User: Which surface of adrenodoxin-like protein does this antibody Fv cover?

Target: MKEVTLHFFDKDSNKITVQATVGLSILEIARKFHIPIEGACEGALACSTCHIILEQETYAKLSKPSSEEDDMLDLAFGLTSTSRLGCQVIVTPELNNAIIKLPRCTRNMLI

Starting Fv: VH: EVQLVESGGGLVKPGGSLRLSCAASGFTISDARSNWVRQAPGKGLEWVGRIRRRTYDYPTDYAAPVKGRFTISRDDSKNTLYLQMNSLKSEDTAVYYCTTIIDDIETEERKNYWGQGTLVTVSS VL: QSVLTQPPSVSGAPGQRVTISCTGSSSNNFGGNILYWYQQLPGTAPKLIIYGANIRPSGVPDRFSASKSGPSASLAITGLQAEDEADYYCQSLPIGRNRLSVFGTGTKVTVL

Predicted starting complex, target first:
Amino acid sequence: MKEVTLHFFDKDSNKITVQATVGLSILEIARKFHIPIEGACEGALACSTCHIILEQETYAKLSKPSSEEDDMLDLAFGLTSTSRLGCQVIVTPELNNAIIKLPRCTRNMLI
Amino acid sequence: EVQLVESGGGLVKPGGSLRLSCAASGFTISDARSNWVRQAPGKGLEWVGRIRRRTYDYPTDYAAPVKGRFTISRDDSKNTLYLQMNSLKSEDTAVYYCTTIIDDIETEERKNYWGQGTLVTVSS
Amino acid sequence: QSVLTQPPSVSGAPGQRVTISCTGSSSNNFGGNILYWYQQLPGTAPKLIIYGANIRPSGVPDRFSASKSGPSASLAITGLQAEDEADYYCQSLPIGRNRLSVFGTGTKVTVL
């Protein structure tokens, strides 16, 4: 399995569907396809601007966030029960057809 | 209307135990970021610890002076946060506050609420 | 006990500007994580006045502002008023290796 289909919904609910390479992070996929995700710290786990919101079924397929991700998520505005940081979510075959929503508002609380 | 009300403070001897409660109304405590903070008489604020929201499976973290002696928990059916304090020392004498961070999505504003505090005195 | 150092007091006349520094120790580097500032009026619970780098909750006057650089942060109060006389605390978040949050040592602002 080399690629899966991902469906991004931006803050205005516009759908962007891509073929995502397994093994890349969601942030890396968004960069590759010019999906408007901020990612101010470039995946260094030093900000919360790569905040993404998943459906419960998709969220349940992921490993638990590390304590470092959990701490950074606490900075995210509008955190939901299925929120993750896109730099920390690696594409696997189980994520085929996953829906990834971008939050309405992001703020880099650290700058 | 959001409110946080602490209770359970009082006088206790060194080595004793006490359980504080923080009753929440106007929001669901399991969805909030919650902390205990204390303030010794005439002194500054001191972070005691936190309990994370339900989506993080309720992990807790504690400041070094209280780690191993204090336990934060909650009862979601009562919408109440607890601080269990064991092996109390005179330096634990303080007003204890619960405090909560809630994000309002519609106004895009982070809101912070504090209770009135409850006094714990540890004295022989 | 605290790892975030603030001056014990600052003072100014009405209308003046005062600043309050908040500096982390090199041993824990909490200065990069200083994200909250609180005002505590006498006999009351603290009130959040700045979160993030420089975001004010509703009802907090725009004469309050904050900045940070490296291990240090600063709160500024311009147009100082009598009701600003209070204790002020910075707070780091429990992020990073130590997973500790601490409050600064506190600063009493006196209006002359």

Advisor: It covers an acidic helix, the loop that follows and the C-terminal tail. All structures and outcomes here are a model's predictions, not laboratory measurements. Numbering is sequential along each chain; binder residues are marked VH or VL, and unmarked ones are the target's.

User: VH D103 rests against F77 and hydrogen-bonds to the G78 backbone. Is VH D103L predicted to bind more strongly?

Advisor: No, far more weakly. No reliable pose emerges, perhaps because leucine's side chain cannot make that hydrogen bond.

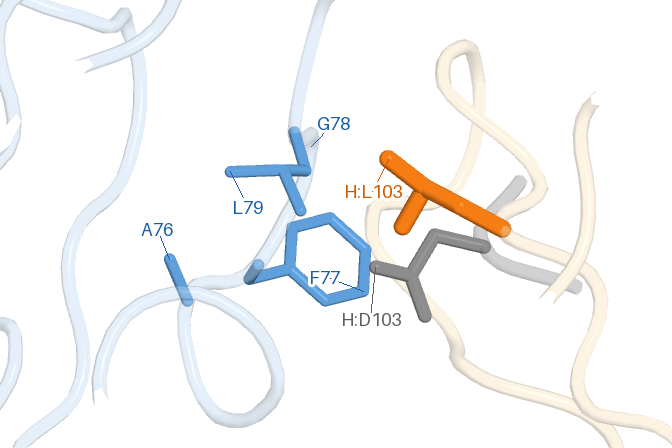
VH D103L overlaid on the earlier pose near F77 and G78, with the old side chain gray, the new orange and target residues blue. These views use one predicted model apiece and draw its polar contacts as dashes; the text goes by what most predictions agree on, which may be fewer bonds.

User: I can only fund predicted improvements. Does VH D103G/VL I55Y qualify? VL I55 touches R107.

Advisor: It doesn't; predicted binding falls steeply, leaving no dependable pose. Losing the aspartate is a plausible cause, though neither substitution is isolated.

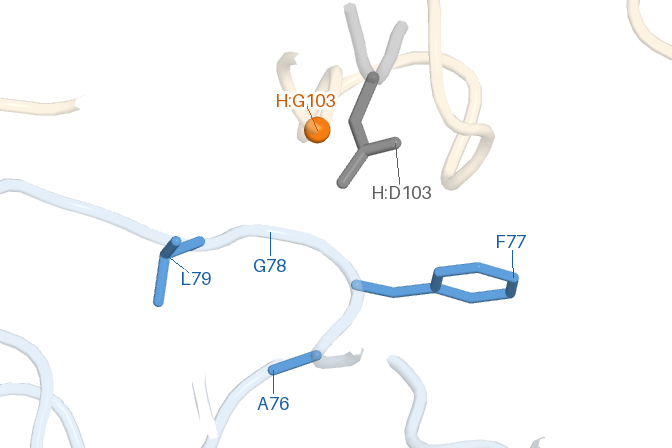
VH D103G near F77 and G78.

User: VH Y56 contacts D70, L73 and L79, while VH D104 grazes F77. Would VH Y56W/D104L strengthen modelled binding?

Advisor: No, it would be expected to stay about the same. Tryptophan lies against K64 and P65, and VH R54 gains a salt bridge to D70. Lost backbone hydrogen bonds elsewhere may offset these gains.

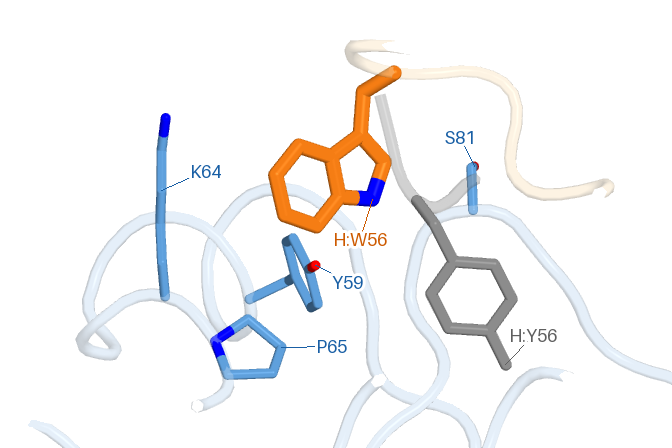
VH Y56W near K64 and P65, with the old binder overlaid on the new pose.

User: VL R99 hydrogen-bonds to S67 and salt-bridges D71. Is VL R99L a stronger predicted binder?

Advisor: No, it is predicted to bind about as well. Leucine still touches D71, and a new salt bridge from VL R97 to E68 may compensate.

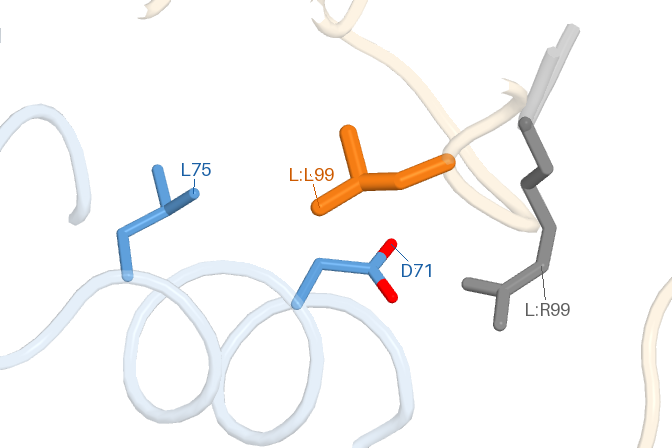
VL R99L near D71 and L75, with the old binder overlaid on the new pose.

User: VH Y56R/R110T replaces the tyrosine beside D70 and an arginine bonded to the L75 and A76 backbones. Does it merit funding?

Advisor: It does; predicted binding rises, making this the baseline. The pose shifts: VH R56 salt-bridges D70 and bonds to the P65 backbone, VH T110 hydrogen-bonds to R107, and VH R53 engages D74. Positive charge probably suits the acidic helix, though the substitutions' contributions aren't separated.

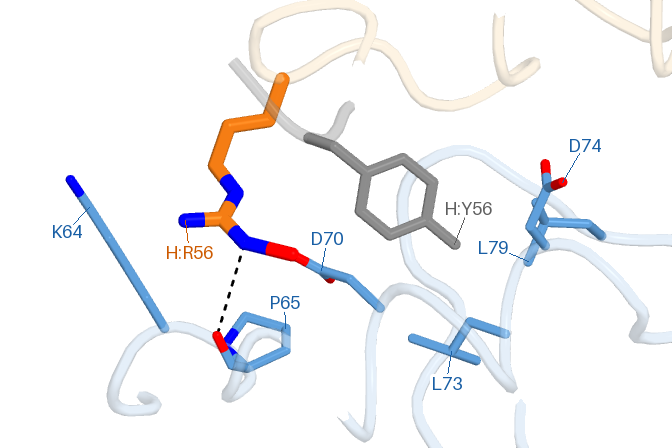
VH Y56R near P65, D70 and D74.

User: VH D104 skims F77, and VL R97 now pairs with E68. Would VH D104S/VL R97L raise predicted affinity?

Advisor: No, predicted affinity would drop. Serine still skims F77, but leucine meets E68 without a complementary charge, and VH D103 loses its G78 bond. Either loss could matter.

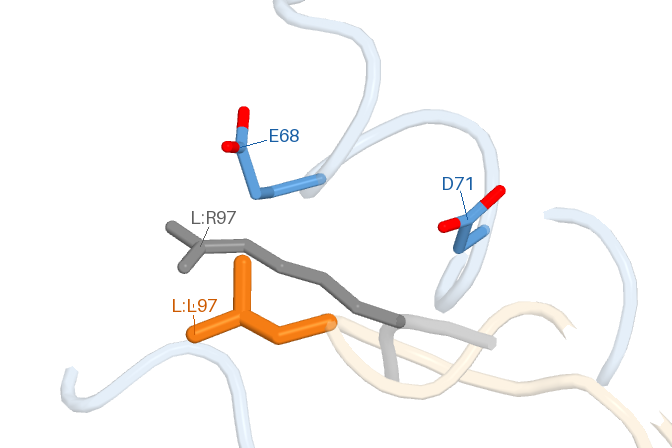
VL R97L near E68 and D71.

User: VH E106 only brushes R104. Is VH E106Q a stronger binder in the model?

Advisor: No, modelled binding is similar. Glutamine brushes R104 too, suggesting the charge adds little.

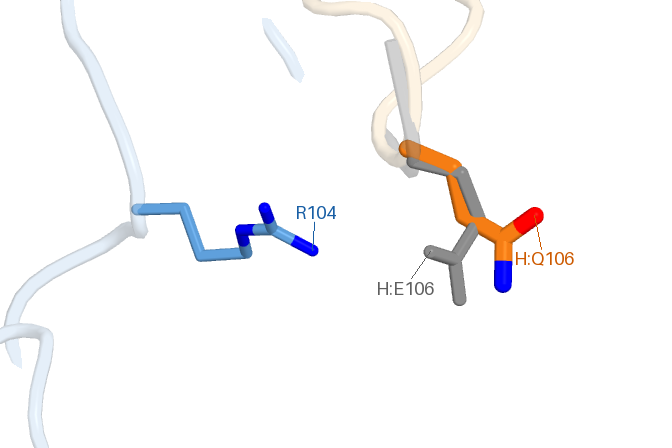
VH E106Q beside R104.

User: VH R53 salt-bridges D74, bonds to the D74 and A76 backbones and touches L79; VH D103 holds F77 and G78. Does VH R53K/D103S make my budget?

Advisor: It doesn't; computed binding plunges, with no trustworthy pose. Lysine keeps the charge but may not reproduce arginine's hydrogen bonds, and losing the aspartate alone might suffice.

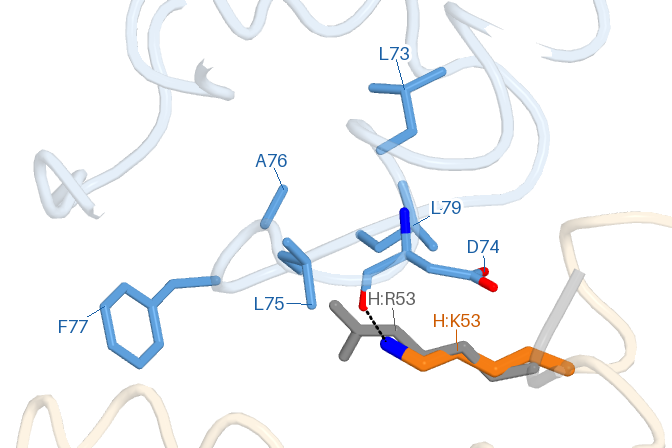
VH R53K near D74, A76 and L79.

User: VH R33 lies against D74 and L75, and VL R99 against D71. Would VH R33F/VL R99S tighten predicted binding?

Advisor: No, it would be expected to weaken. Phenylalanine scarcely reaches D74, serine makes no lasting contact, and VH R53 loses its D74 salt bridge. An aromatic ring may suit this acidic spot poorly, but serine could contribute too.

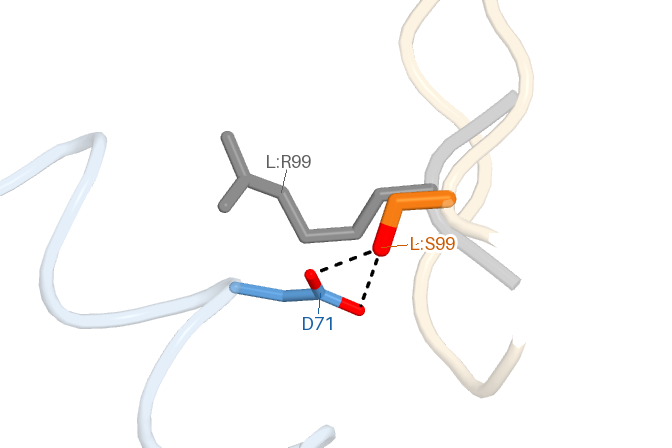
VL R99S near D71, with the old binder overlaid on the new pose.

User: Is VH E106A, trimming the glutamate that brushes R104, predicted to be stronger?

Advisor: No, expected binding is about equal. Alanine has no stable contact, again suggesting a dispensable side chain.

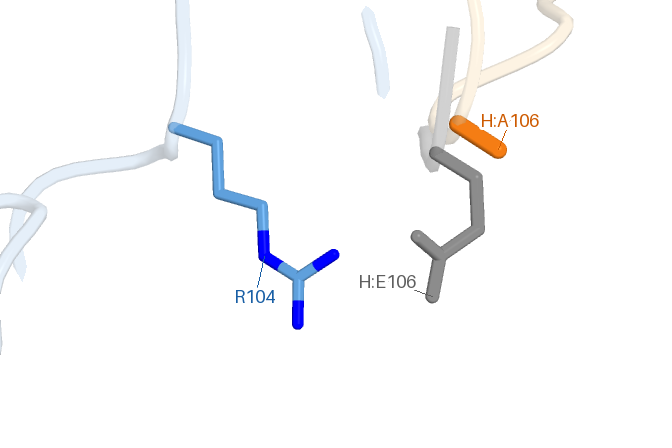
VH E106A near R104.

User: VH T110 bonds to R107, while VH N112 has no regular partner. Does VH T110R/N112D qualify for funding?

Advisor: It doesn't; predicted binding goes down. Arginine regains the L75 and A76 backbones, but VH R53 loses hydrogen bonds to D74. Threonine may better accommodate the shifted pose, although VH D112, still out of contact, could also matter.

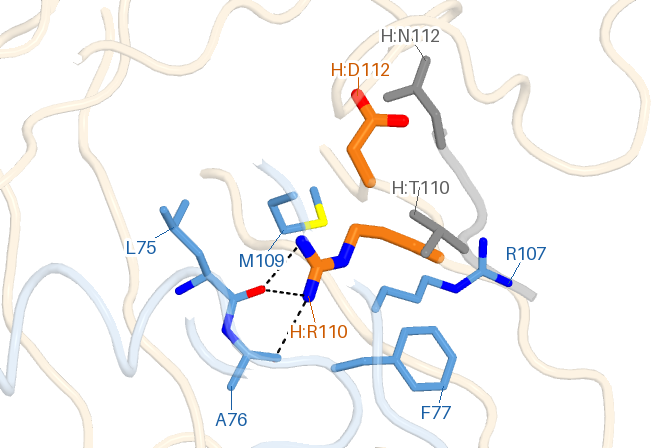
VH T110R/N112D with L75, A76 and R107.

User: Would VH D103Y, replacing the aspartate at F77 and G78, strengthen computed binding?

Advisor: No, computed binding would weaken drastically, without a credible pose. Since small, polar, aliphatic and aromatic replacements all appear in such candidates, aspartate's particular fit to the backbone probably matters.

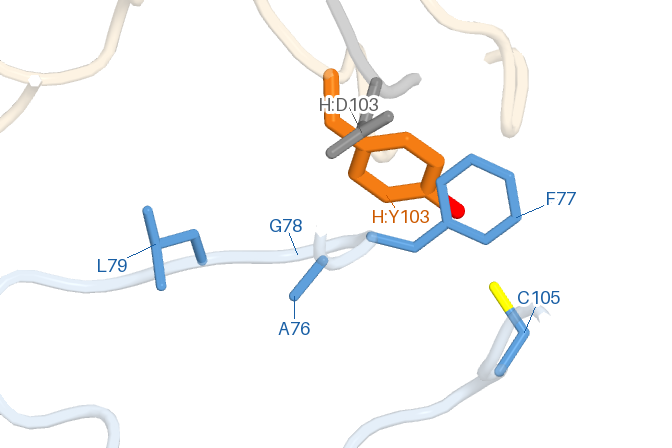
VH D103Y near F77, G78 and C105.

User: VH Y58 has no persistent contact, and VL G32 grazes L110. Is VH Y58Q/VL G32R a stronger predicted binder?

Advisor: Yes, it is predicted to be stronger and becomes the baseline. Glutamine stays out of contact and arginine merely grazes L110. VL I95 newly touches A46, but the contacts don't clearly explain the gain.

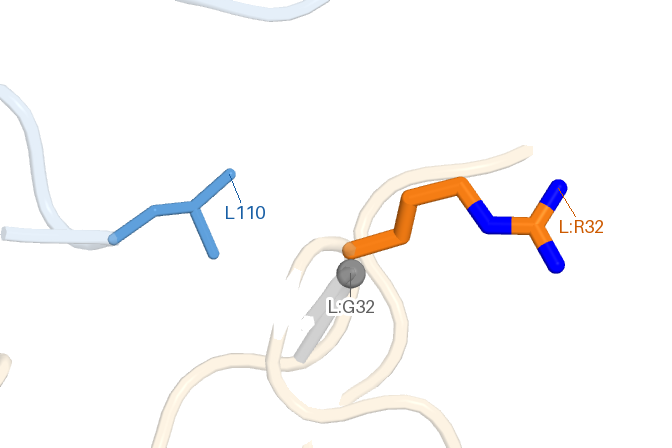
VL G32R beside L110.

User: VL I34 touches L75 and M109; VL I95 touches A46, M72, L75 and L110. Is VL I34Y/I95Y worth funding?

Advisor: It isn't; modelled binding declines. VL Y34 meets I111 instead, and VL Y95 keeps only M72 and L75. Tyrosines may be too bulky for this hydrophobic patch.

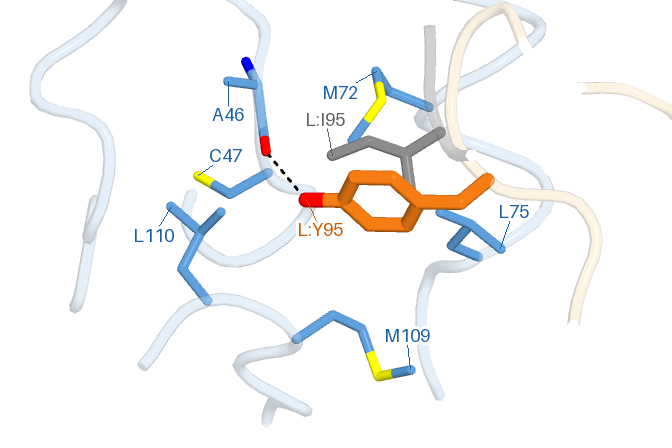
VL I95Y near A46, M72, L75 and L110.

User: VL L100 makes no consistent target contact. Would VL L100P increase predicted affinity?

Advisor: Yes, predicted affinity would rise, and this candidate becomes the baseline. Proline also stays off the target, while VH R33, R52 and R53 gain helix contacts. It may act indirectly by restraining its loop.

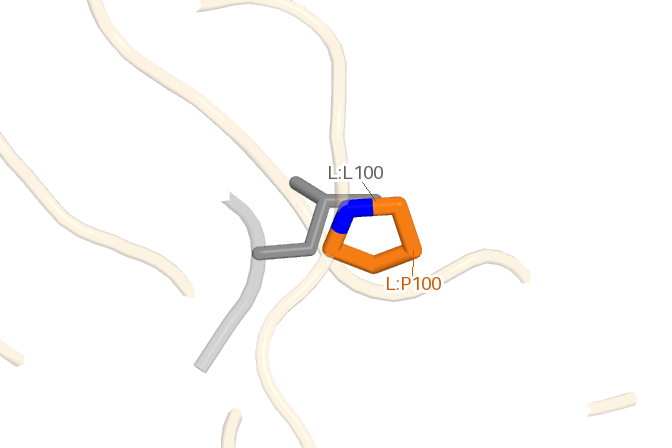
VL L100P, with no target residue close enough to draw.

User: Is VH R53Y, replacing the arginine on D74, A76 and L79, expected to bind more strongly?

Advisor: No, it is a weaker predicted binder. Tyrosine retains only the L79 contact, so the lost salt bridge and hydrogen bonds are the likely cause.

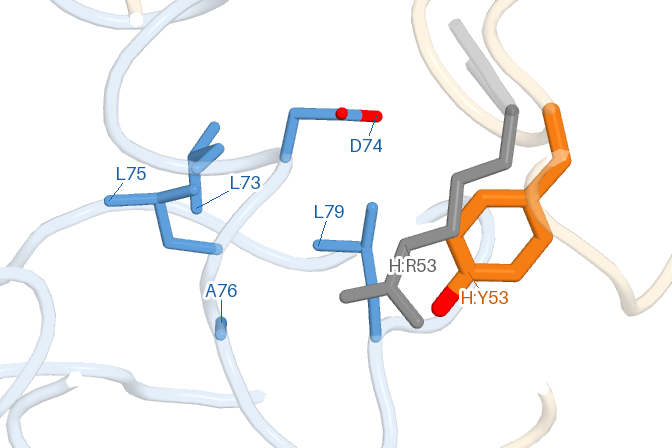
VH R53Y near D74, A76 and L79.

User: Which design comes out best?

Advisor: The one carrying VH Y56R/Y58Q/R110T and VL G32R/L100P. Its interface is confidently modelled, and its predicted binding is far better than the starting design's.

Final Fv: VH: EVQLVESGGGLVKPGGSLRLSCAASGFTISDARSNWVRQAPGKGLEWVGRIRRRTRDQPTDYAAPVKGRFTISRDDSKNTLYLQMNSLKSEDTAVYYCTTIIDDIETEETKNYWGQGTLVTVSS VL: QSVLTQPPSVSGAPGQRVTISCTGSSSNNFGRNILYWYQQLPGTAPKLIIYGANIRPSGVPDRFSASKSGPSASLAITGLQAEDEADYYCQSLPIGRNRPSVFGTGTKVTVL

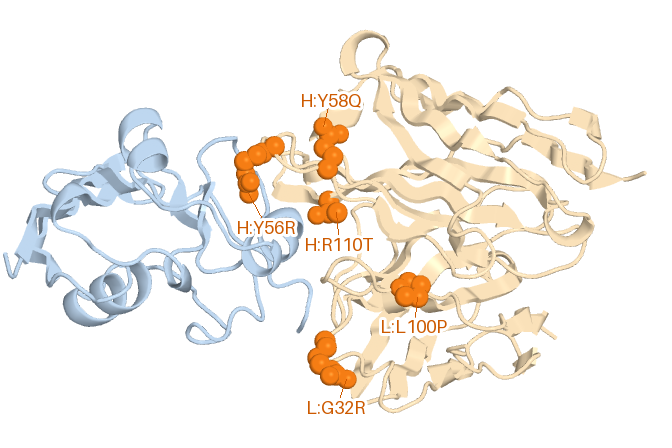
The final complex, with the target pale blue, the binder pale orange and substituted side chains as orange spheres.

User: What does this target want from a binder?

Advisor: The predictions favor arginines along the acidic helix: VH R56 at D70, VH R52 and VL R97 at D71, and VH R33 and R53 at D74. They favor aspartate at VH 103 against the G78 backbone, and probably a small polar side chain at VH 110 beside R107. Isoleucines at VL 34 and 95 suit the patch formed by M72, L75, M109 and L110, while proline at VL 100 appears to help indirectly.

They argue against replacing VH D103 or putting tyrosine at VH 53. Less certainly, because those substitutions come paired, they disfavor aromatics at VH 33, VL 34 and VL 95, and removing the charge at VL 97.